Mutations in a nanobody designed against a DUF7716 domain-containing protein

The target is a DUF7716 domain-containing protein from Pseudomonadota.

Target sequence: MNKITTLRDVLDGIDRQPWDFALYMPHGVDWNEGTPCAVLNPDDFDNEPDPDRPRFAVDHGLHYALGIQVIKSVVENARAQRQGATVSDLVSAFVYYYDNDAYIDWSNG

Starting nanobody, numbered sequentially and not by an antibody scheme: QLQLVESGGGLVQAGGSMRLSCAASRNIVKWEMGWHRQAPGKQRELVAKIMDDITYYADSVKGRFTISRDNTKNTVYLQMNSLKVEDTAVYYCAATSPSSVTEYWGQGTQVTVSS

Predicted starting complex, target first:
């Protein structure tokens, strides 16, 4: 059943998310650990190519952000760079990847 | 921190054309990019915006102006055709990410349309 969750719960539990689903996020707000969001099947419509807007996303003002497989790679990259990466670190890595189409690089920090 | 630098403004005759550029200091692929303008004594107004392939235009410029982007150069363009004296303004590039409430603005470039 589709439900609203938080970005924290999605990132912390990324390995339990369905691999062929995507994360849907609100626009026009600062994304942080508590941001309400949903993991949805982007193909939850008929066969038409509009995968960004399942009914649940429309009803809750959510928009396609990234596929779960991409988010898993972002989390893996972050954990490989920073031993003991916190959920806050994972959020930073996710937002950076979303904004830049590139992995965050903590080697300069 | 995103830096935006506008260029391409200047003086042009009514009926002419001009292309503005906005160079971003980093990747803008997922960003909503836009052009606003402010004529003397008026409030700043939205002219055009683009996010992914979806564009929006103010009624006053629709059919005459085209916004586009080149993601390989991190640059957004405003092609202005059939220019009118009423288009005289300082044109500003603006950017927001869906992930933030923060808007980033350039310093502006002057466009002057003479009759």
């Amino acid at each position: 059943m589709n439900k609203i969750t938080t970005l924290r719960d999605v990132l912390d539990g990324i390995d339990r998310q369905p691999w062929d689903f995507a994360l849907y996020m609100p626009h026009g707000v600062d994304w942080n650990e508590g941001t309400p969001c949903a993991v949805l099947n982007p193909d939850d419509f008929d066969n038409e190519p509009d995968p960004d807007r399942p009914r649940f996303a429309v009803d809750h003002g959510l928009h396609y952000a990234l596929g779960i497989q991409v988010i898993k790679s972002v989390v893996e990259n972050a954990r490989a760079q920073r031993q003991g990466a916190t959920v806050s670190d994972l959020v930073s890595a996710f937002v950076y990847y979303y904004d830049n189409d590139a992995y965050i690089d903590w080697s300069n920090g | 921190q995103l830096q935006l630098v506008e260029s391409g403004g200047g003086l042009v005759q009514a009926g002419g054309s001009m292309r503005l550029s906005c160079a971003a200091s980093r990747n803008i692929v997922k960003w909503e990019m836009g052009w606003h303008r402010q004529a003397p004594g008026k409030q700043r107004e939205l002219v055009a915006k683009i996010m992914d392939d979806i564009t929006y235009y103010a009624d006053s410029v629709k059919g005459r102006f085209t916004i586009s982007r080149d993601n390989t150069k991190n640059t957004v363009y405003l092609q202005m055709n059939s220019l009118k004296v009423e288009d005289t303004a300082v044109y500003y590039c603006a950017a927001t990410s869906p992930s933030s409430v923060t808007e980033y603005w350039g310093q502006g470039t002057q466009v002057t349309v003479s009759s």

All structures and outcomes here are computed predictions, and none comes from a binding experiment.

The mutation S99F, in the binder's CDR3 loop, weakens the modelled interaction relative to the starting design. A small hydroxyl side chain gives way to a large, nonpolar ring. Neither version is placed reliably on the target, so no contact can account for the difference. The starting design remains the baseline, the best design so far, on which each mutant is built and against which it is judged.

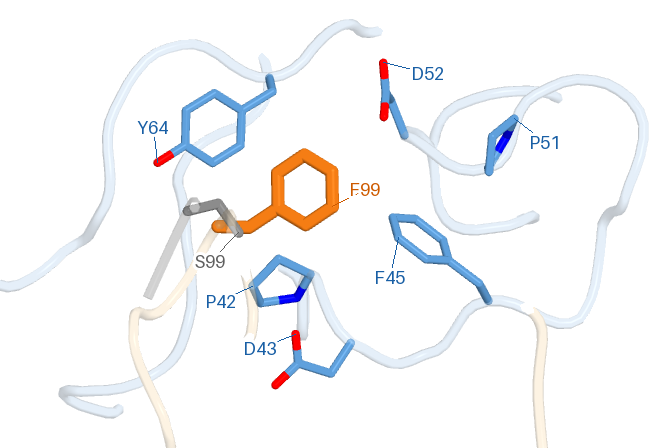
S99F near target P42, D43, F45 and Y64, with the old binder laid onto the new pose, the old side chain in gray, the new in orange and target residues in blue. Here and below, any dashes link polar atoms that lie close in one sampled model; the discussion ignores those that don't recur across predictions.

With S99H, the modelled interaction gets stronger, and this mutant becomes the baseline. The nanobody now has a defined position on the target. Its H99 forms a backbone-to-backbone hydrogen bond with target W31, rests against target W31, V95, Y98 and D99, and hydrogen bonds to that same D99. The residue thus bridges a target loop and a target helix. An imidazole, flat yet polar, plausibly suits a site where aromatic rings lie beside a carboxylate.

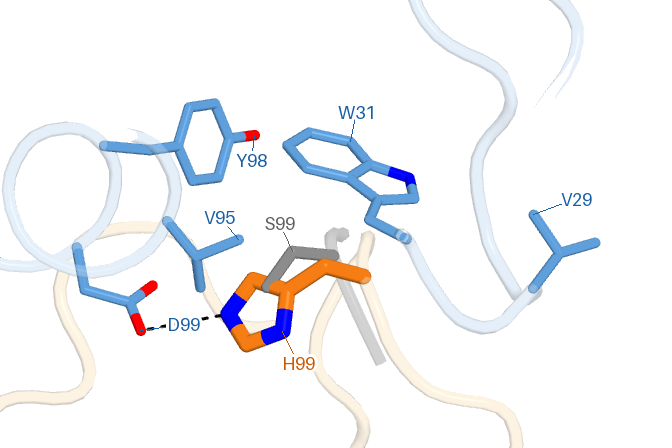
S99H among target V29, W31, V95, Y98 and D99.

N27D, in CDR1, gives a weaker modelled interaction and is set aside. Binder N27 hydrogen bonds to the backbone of target D99, whereas the mutant has no dependable placement. Aspartate has nearly the shape of asparagine but lacks its hydrogen-bond donor, and it would bring negative charge toward an acidic part of the target. Either difference could be responsible.

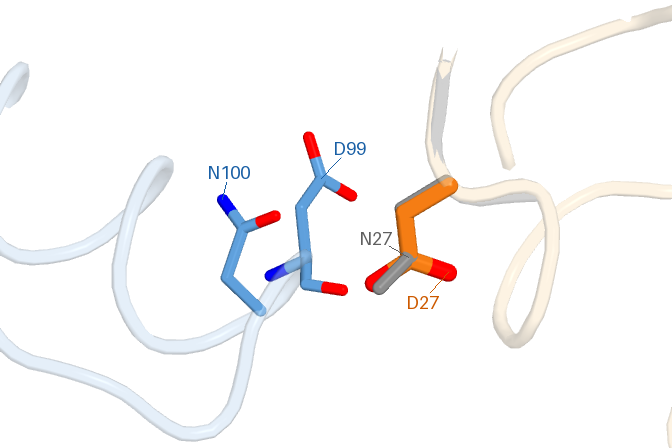
N27D laid onto the baseline pose, beside target D99 and N100.

H99R makes the modelled interaction much weaker. The histidine's fit between target W31 and the helix bearing Y98 and D99 is replaced by an uncertain arrangement of the whole complex. Arginine could in principle pair with target D99, but a complementary charge is apparently not enough. Its long, flexible side chain may be a poor substitute for the compact ring.

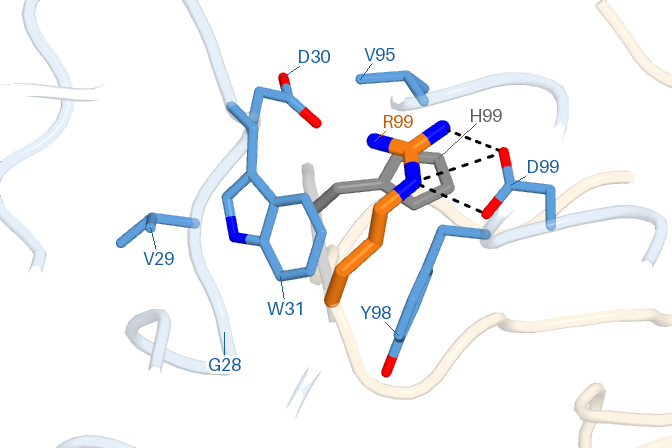
H99R with target W31, V95, Y98 and D99.

The modelled interaction also weakens sharply with P98Q, in CDR3. Binder P98 lies against target H27 and Y98 and shares a backbone hydrogen bond with target G28. With glutamine, no clear binding mode emerges. Proline offers a small nonpolar surface and restricts its own backbone, so it probably both fills this spot and holds CDR3 in a shape that matches the target loop.

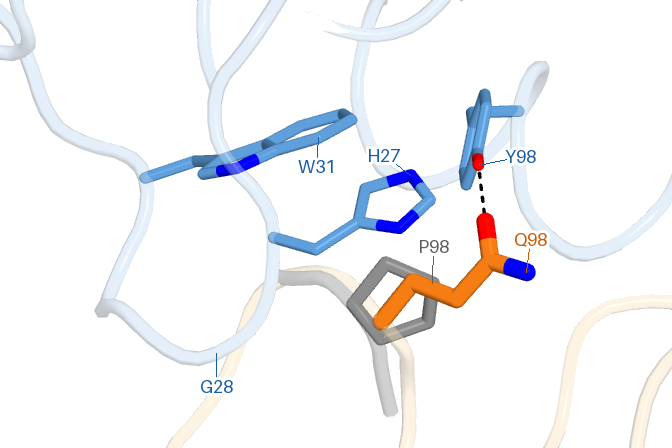
P98Q with target H27, G28, W31 and Y98.

S100L, further along CDR3, causes a large loss in the strength of the modelled interaction. Binder S100 pairs through its backbone with the backbone of target V29, while the leucine mutant cannot be placed with confidence. Leucine has the same backbone groups, so the likely problem is indirect: where two chains run this close, a bulky side chain may keep them from lining up.

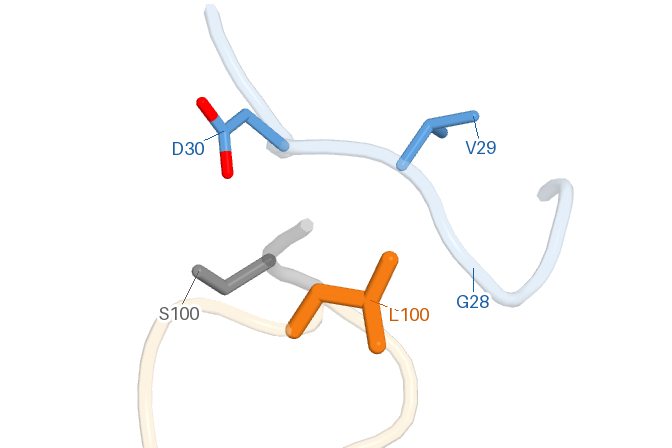
S100L beside target G28, V29 and D30.

In the binder's CDR1, W31Y leaves the modelled interaction far weaker. The binder's tryptophan only grazes target D99, yet with tyrosine the nanobody's position becomes uncertain. So light a contact does not explain so large an effect. The indole may help support the binder's own loops, although that is conjecture.

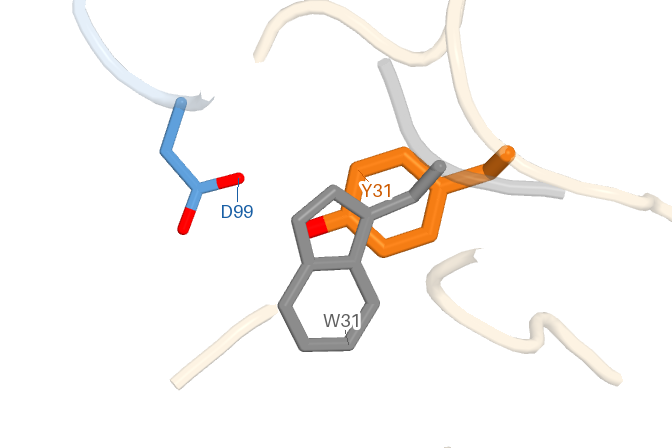
Binder mutation W31Y next to target D99.

The triple mutant S97D, P98L and V101T greatly weakens the modelled interaction. In the baseline, binder S97 has no persistent target contact, P98 sits against target H27 and Y98, and V101 lies against target V29 and D30, with its backbone hydrogen bonded to D30. The mutant has no reliable pose. Losing the proline is a reasonable suspect given P98Q, but the three effects cannot be separated.

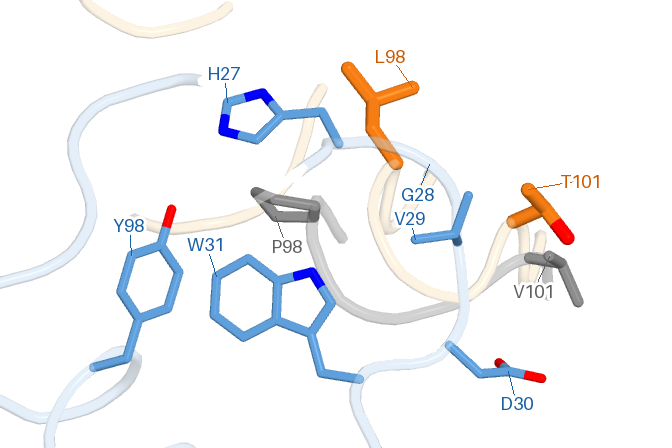
P98L and V101T laid onto the baseline pose, with target H27, V29, D30 and Y98.

With H99N, the modelled interaction gets much weaker, and the S99H design remains the baseline. Asparagine can mimic some of histidine's hydrogen bonding, but this mutant finds no well-defined place on the target. In this background, a polar group alone does not seem to replace a ring that both bonds to target D99 and presses against target W31, V95 and Y98.

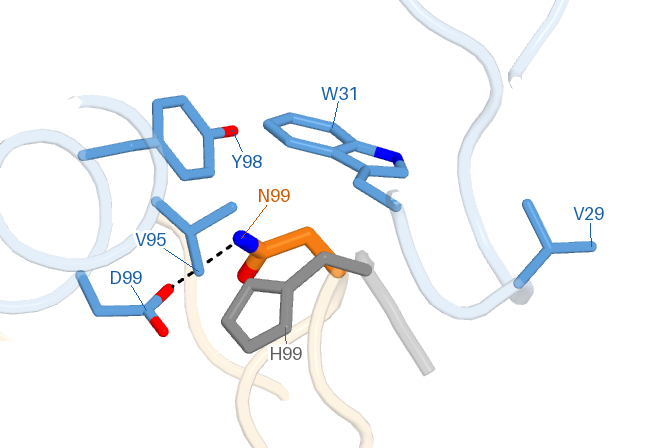
H99N among target V29, W31, V95, Y98 and D99.

Together, D52E, H99S and V101T strengthen the modelled interaction, and all three pass into the new baseline. Binder T101 keeps valine's contacts with target V29 and D30 and adds a hydrogen bond to D30, as befits a side chain of similar shape that carries a hydroxyl. Binder S99 no longer packs against target V95 or D99, but it still touches target W31 and Y98 and keeps the hydrogen bonds to the W31 backbone and to D99. Position 52, in CDR2, makes no lasting target contact before or after.

Elsewhere, binder W31 gains a hydrogen bond to the backbone of target D99 and binder S97 also bonds to D99, while binder K30 loses its bond to the backbone of target Y98. The threonine hydroxyl is an attractive explanation for the gain, but no mutant isolates it. Since position 99 is serine again, this design differs from the start only by D52E and V101T.

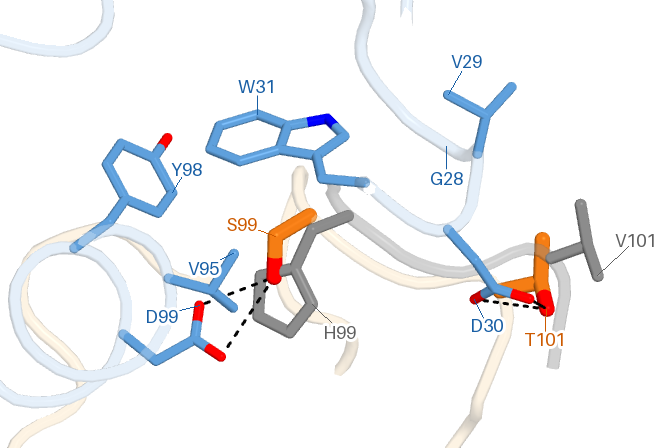
H99S and V101T with target V29, D30, W31, V95, Y98 and D99.

K30R, in CDR1, makes the modelled interaction stronger and is carried forward. The lysine merely rests against target Y98. Arginine retains that contact, hydrogen bonds to the backbone of target Y97 and Y98, and forms a salt bridge with target D101. Both side chains are positive, so the advantage probably lies in the guanidinium group, whose spread of donors can reach backbone carbonyls near the helix end and a neighboring carboxylate at once.

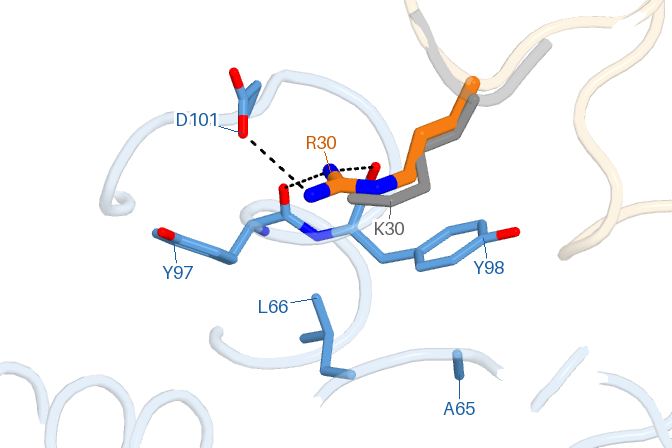
K30R with target L66, Y97, Y98 and D101.

The modelled interaction becomes far weaker when S100G, T101E and T102V are combined in CDR3. In the baseline, binder S100 and T101 both hydrogen bond to target D30, which binder T102 just brushes. The mutant removes these hydroxyls, and its placement is unresolved. Glutamate may be repelled by target D30 and glycine may loosen the loop, but the share of each mutation is unknown.

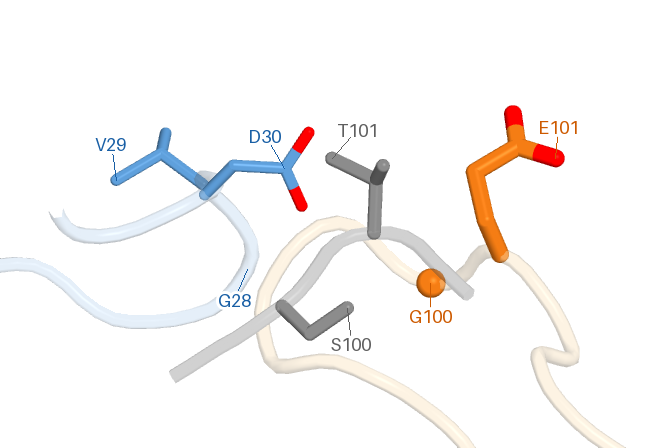
T101E and S100G laid onto the baseline pose, beside target G28, V29 and D30.

S99Y weakens the modelled interaction by a wide margin. Serine tucks against target W31 and Y98 and bonds to target D99, whereas the tyrosine mutant has no trustworthy pose. Tyrosine keeps a hydroxyl but carries it at the far end of a large ring. Along with the less interpretable S99F result, this suggests that a six-membered aromatic ring fits poorly here.

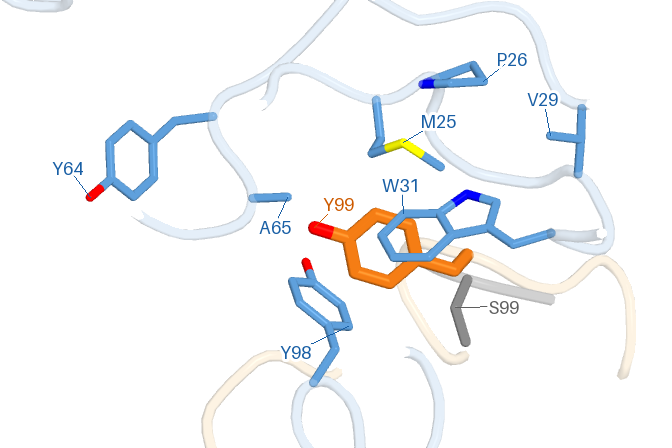
S99Y laid onto the baseline pose, near target P26, V29, W31, Y64 and Y98.

M51Q, in CDR2, yields a weaker modelled interaction and is not kept. Methionine and glutamine alike make only glancing contact with target H27. The mutation makes the position more polar at a similar length, but the contacts do not explain the result.

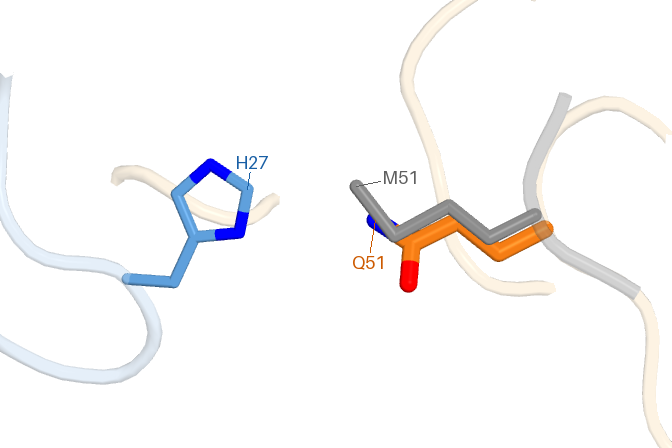
M51Q beside target H27.

Combining R30A, P98V and S99Y produces a much weaker modelled interaction, with no settled binding mode. Alanine cannot supply the arginine's hydrogen bonds to the target helix or its salt bridge with target D101. Valine lacks the proline ring that meets target H27 and Y98, and tyrosine replaces the small serine beside target W31. S99Y causes a large loss by itself, so this mutant says little about the other two mutations.

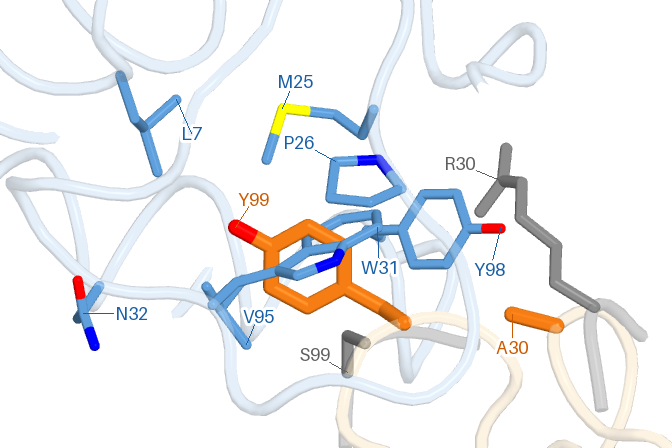
S99Y and R30A laid onto the baseline pose, with target P26, W31, V95 and Y98.

With R30N alone, the modelled interaction gets far weaker. Binder R30 links the backbone of target Y97 and Y98 with target D101, and the asparagine mutant no longer has a definite position. Asparagine can donate hydrogen bonds, but it is short and neutral. Read alongside the lysine result, this suggests that the site rewards reach, positive charge and a broad donor group together.

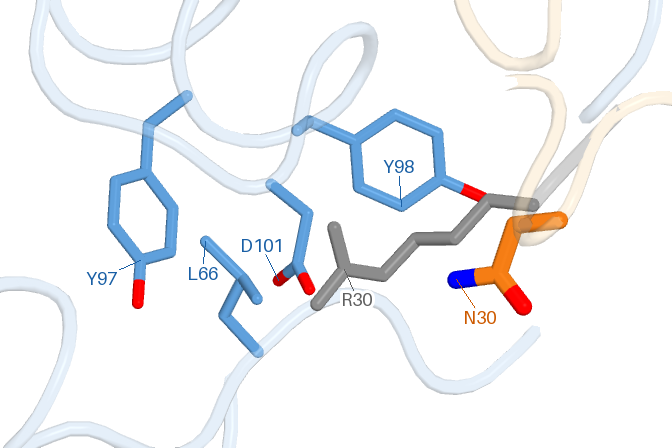
R30N laid onto the baseline pose, with target L66, Y97, Y98 and D101.

The binder mutations V29K, M51E and E52D together weaken the modelled interaction. Binder V29, in CDR1, has no consistent target contact, and the lysine replacing it gains a salt bridge with target D101. In CDR2, position 51 still only skims target H27, and position 52 still has no steady partner. The contacts do not account for the loss, and no single mutation can be blamed. A new salt bridge evidently does not guarantee a better prediction overall.

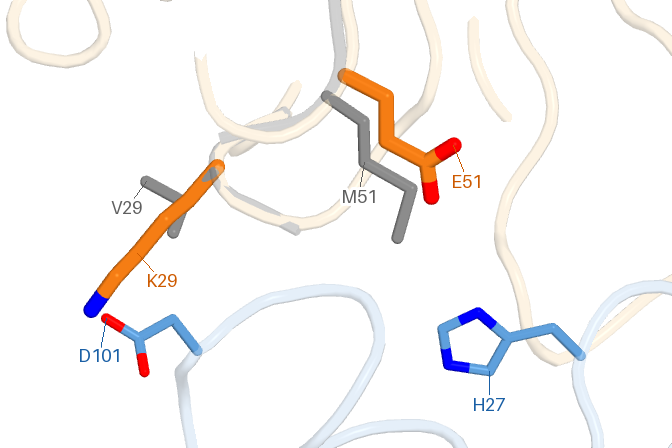
Binder mutations V29K and M51E with target H27 and D101.

S99T sharply weakens the modelled interaction. Threonine retains a hydroxyl that might bond to target D99 as serine does, yet the mutant's position on the target is uncertain. Its extra methyl branches close to the backbone, where it may crowd target W31 or Y98 or disturb the backbone pairing with W31. Because the larger histidine is accommodated in an earlier baseline, shape seems to matter more than volume alone.

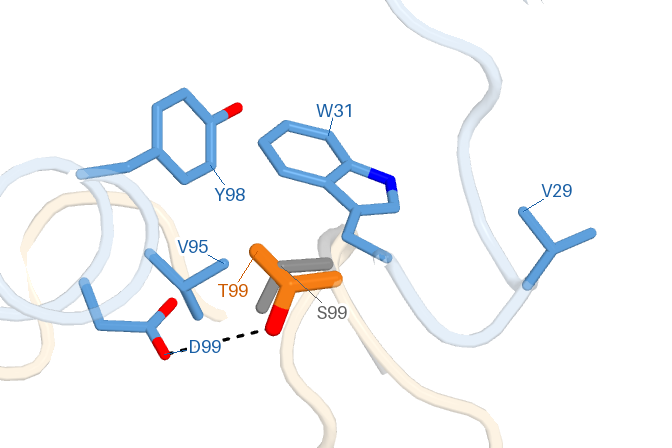
S99T among target V29, W31, V95, Y98 and D99.

P98D makes the modelled interaction much weaker, leaving the baseline unchanged. The proline's packing against target H27 and Y98 and its backbone bond to target G28 give way to a poorly defined complex. Aspartate frees the backbone and would put a charge where a nonpolar ring lay. Its agreement with P98Q supports the inference that the proline ring itself matters.

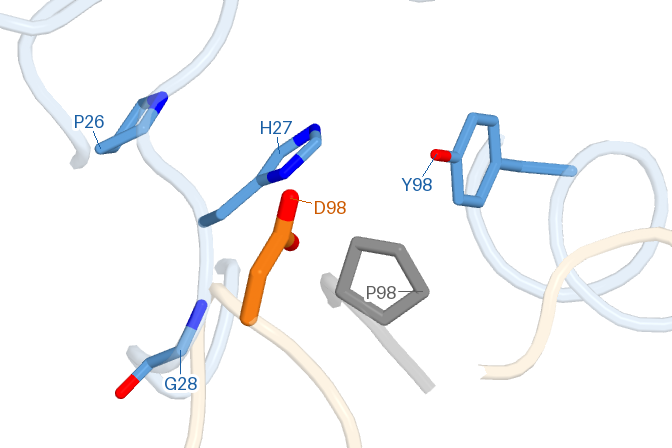
P98D laid onto the baseline pose, with target P26, H27, G28 and Y98.

The best design of the series is the baseline established by K30R, which differs from the start by K30R, D52E and V101T. Its modelled interaction is far stronger than that of the starting nanobody, although the interface is predicted with only moderate confidence.

Final sequence: QLQLVESGGGLVQAGGSMRLSCAASRNIVRWEMGWHRQAPGKQRELVAKIMEDITYYADSVKGRFTISRDNTKNTVYLQMNSLKVEDTAVYYCAATSPSSTTEYWGQGTQVTVSS

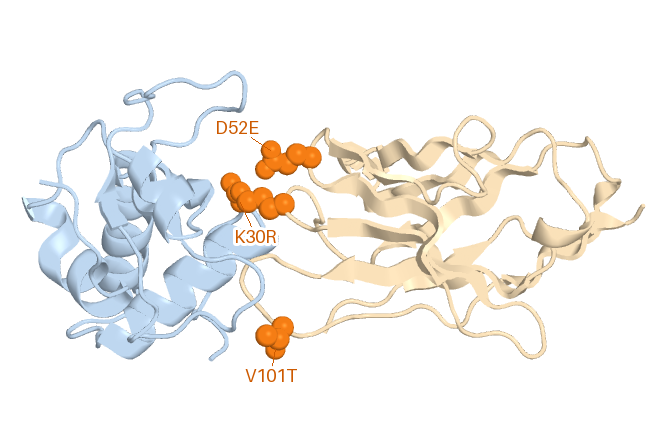
The whole final complex, with the target in pale blue, the binder in pale orange and the side chains that differ from the start as orange spheres.

Against this target, the predictions favor a binder whose CDR3 runs along the target loop from H27 to W31 while CDR1 holds the nearby helix end. Binder P98, S99 and S100 pair through their backbones with target G28, W31 and V29, respectively. Proline is preferred at binder position 98, against target H27 and Y98. Around it, small hydroxyl side chains suit the target's aspartates, with binder S97 and S99 bonding to D99 and binder S100 and T101 to D30. Histidine is also accepted at position 99 and outranks serine in the starting background.

In CDR1, the predictions favor arginine at position 30, reaching the backbone of target Y97 and Y98 and the charge of target D101, and tryptophan at position 31, bonded to the backbone of target D99. Binder R26 and N27 extend the interface to target N100. CDR2 makes little direct contact, though methionine is preferred to glutamine at position 51, and the separate contribution of binder E52 is unknown.

The changes to avoid in the binder, by these predictions, are replacing P98, shortening R30, exchanging W31 for tyrosine and putting leucine at position 100. Position 99 is especially selective, disfavoring phenylalanine, tyrosine, arginine, asparagine and even threonine. Every mutant that brings a new acidic side chain into CDR1 or CDR3 has a weaker modelled interaction, consistent with a target surface that already carries D30, D99 and D101 and is best met by closely fitting hydrogen-bond donors.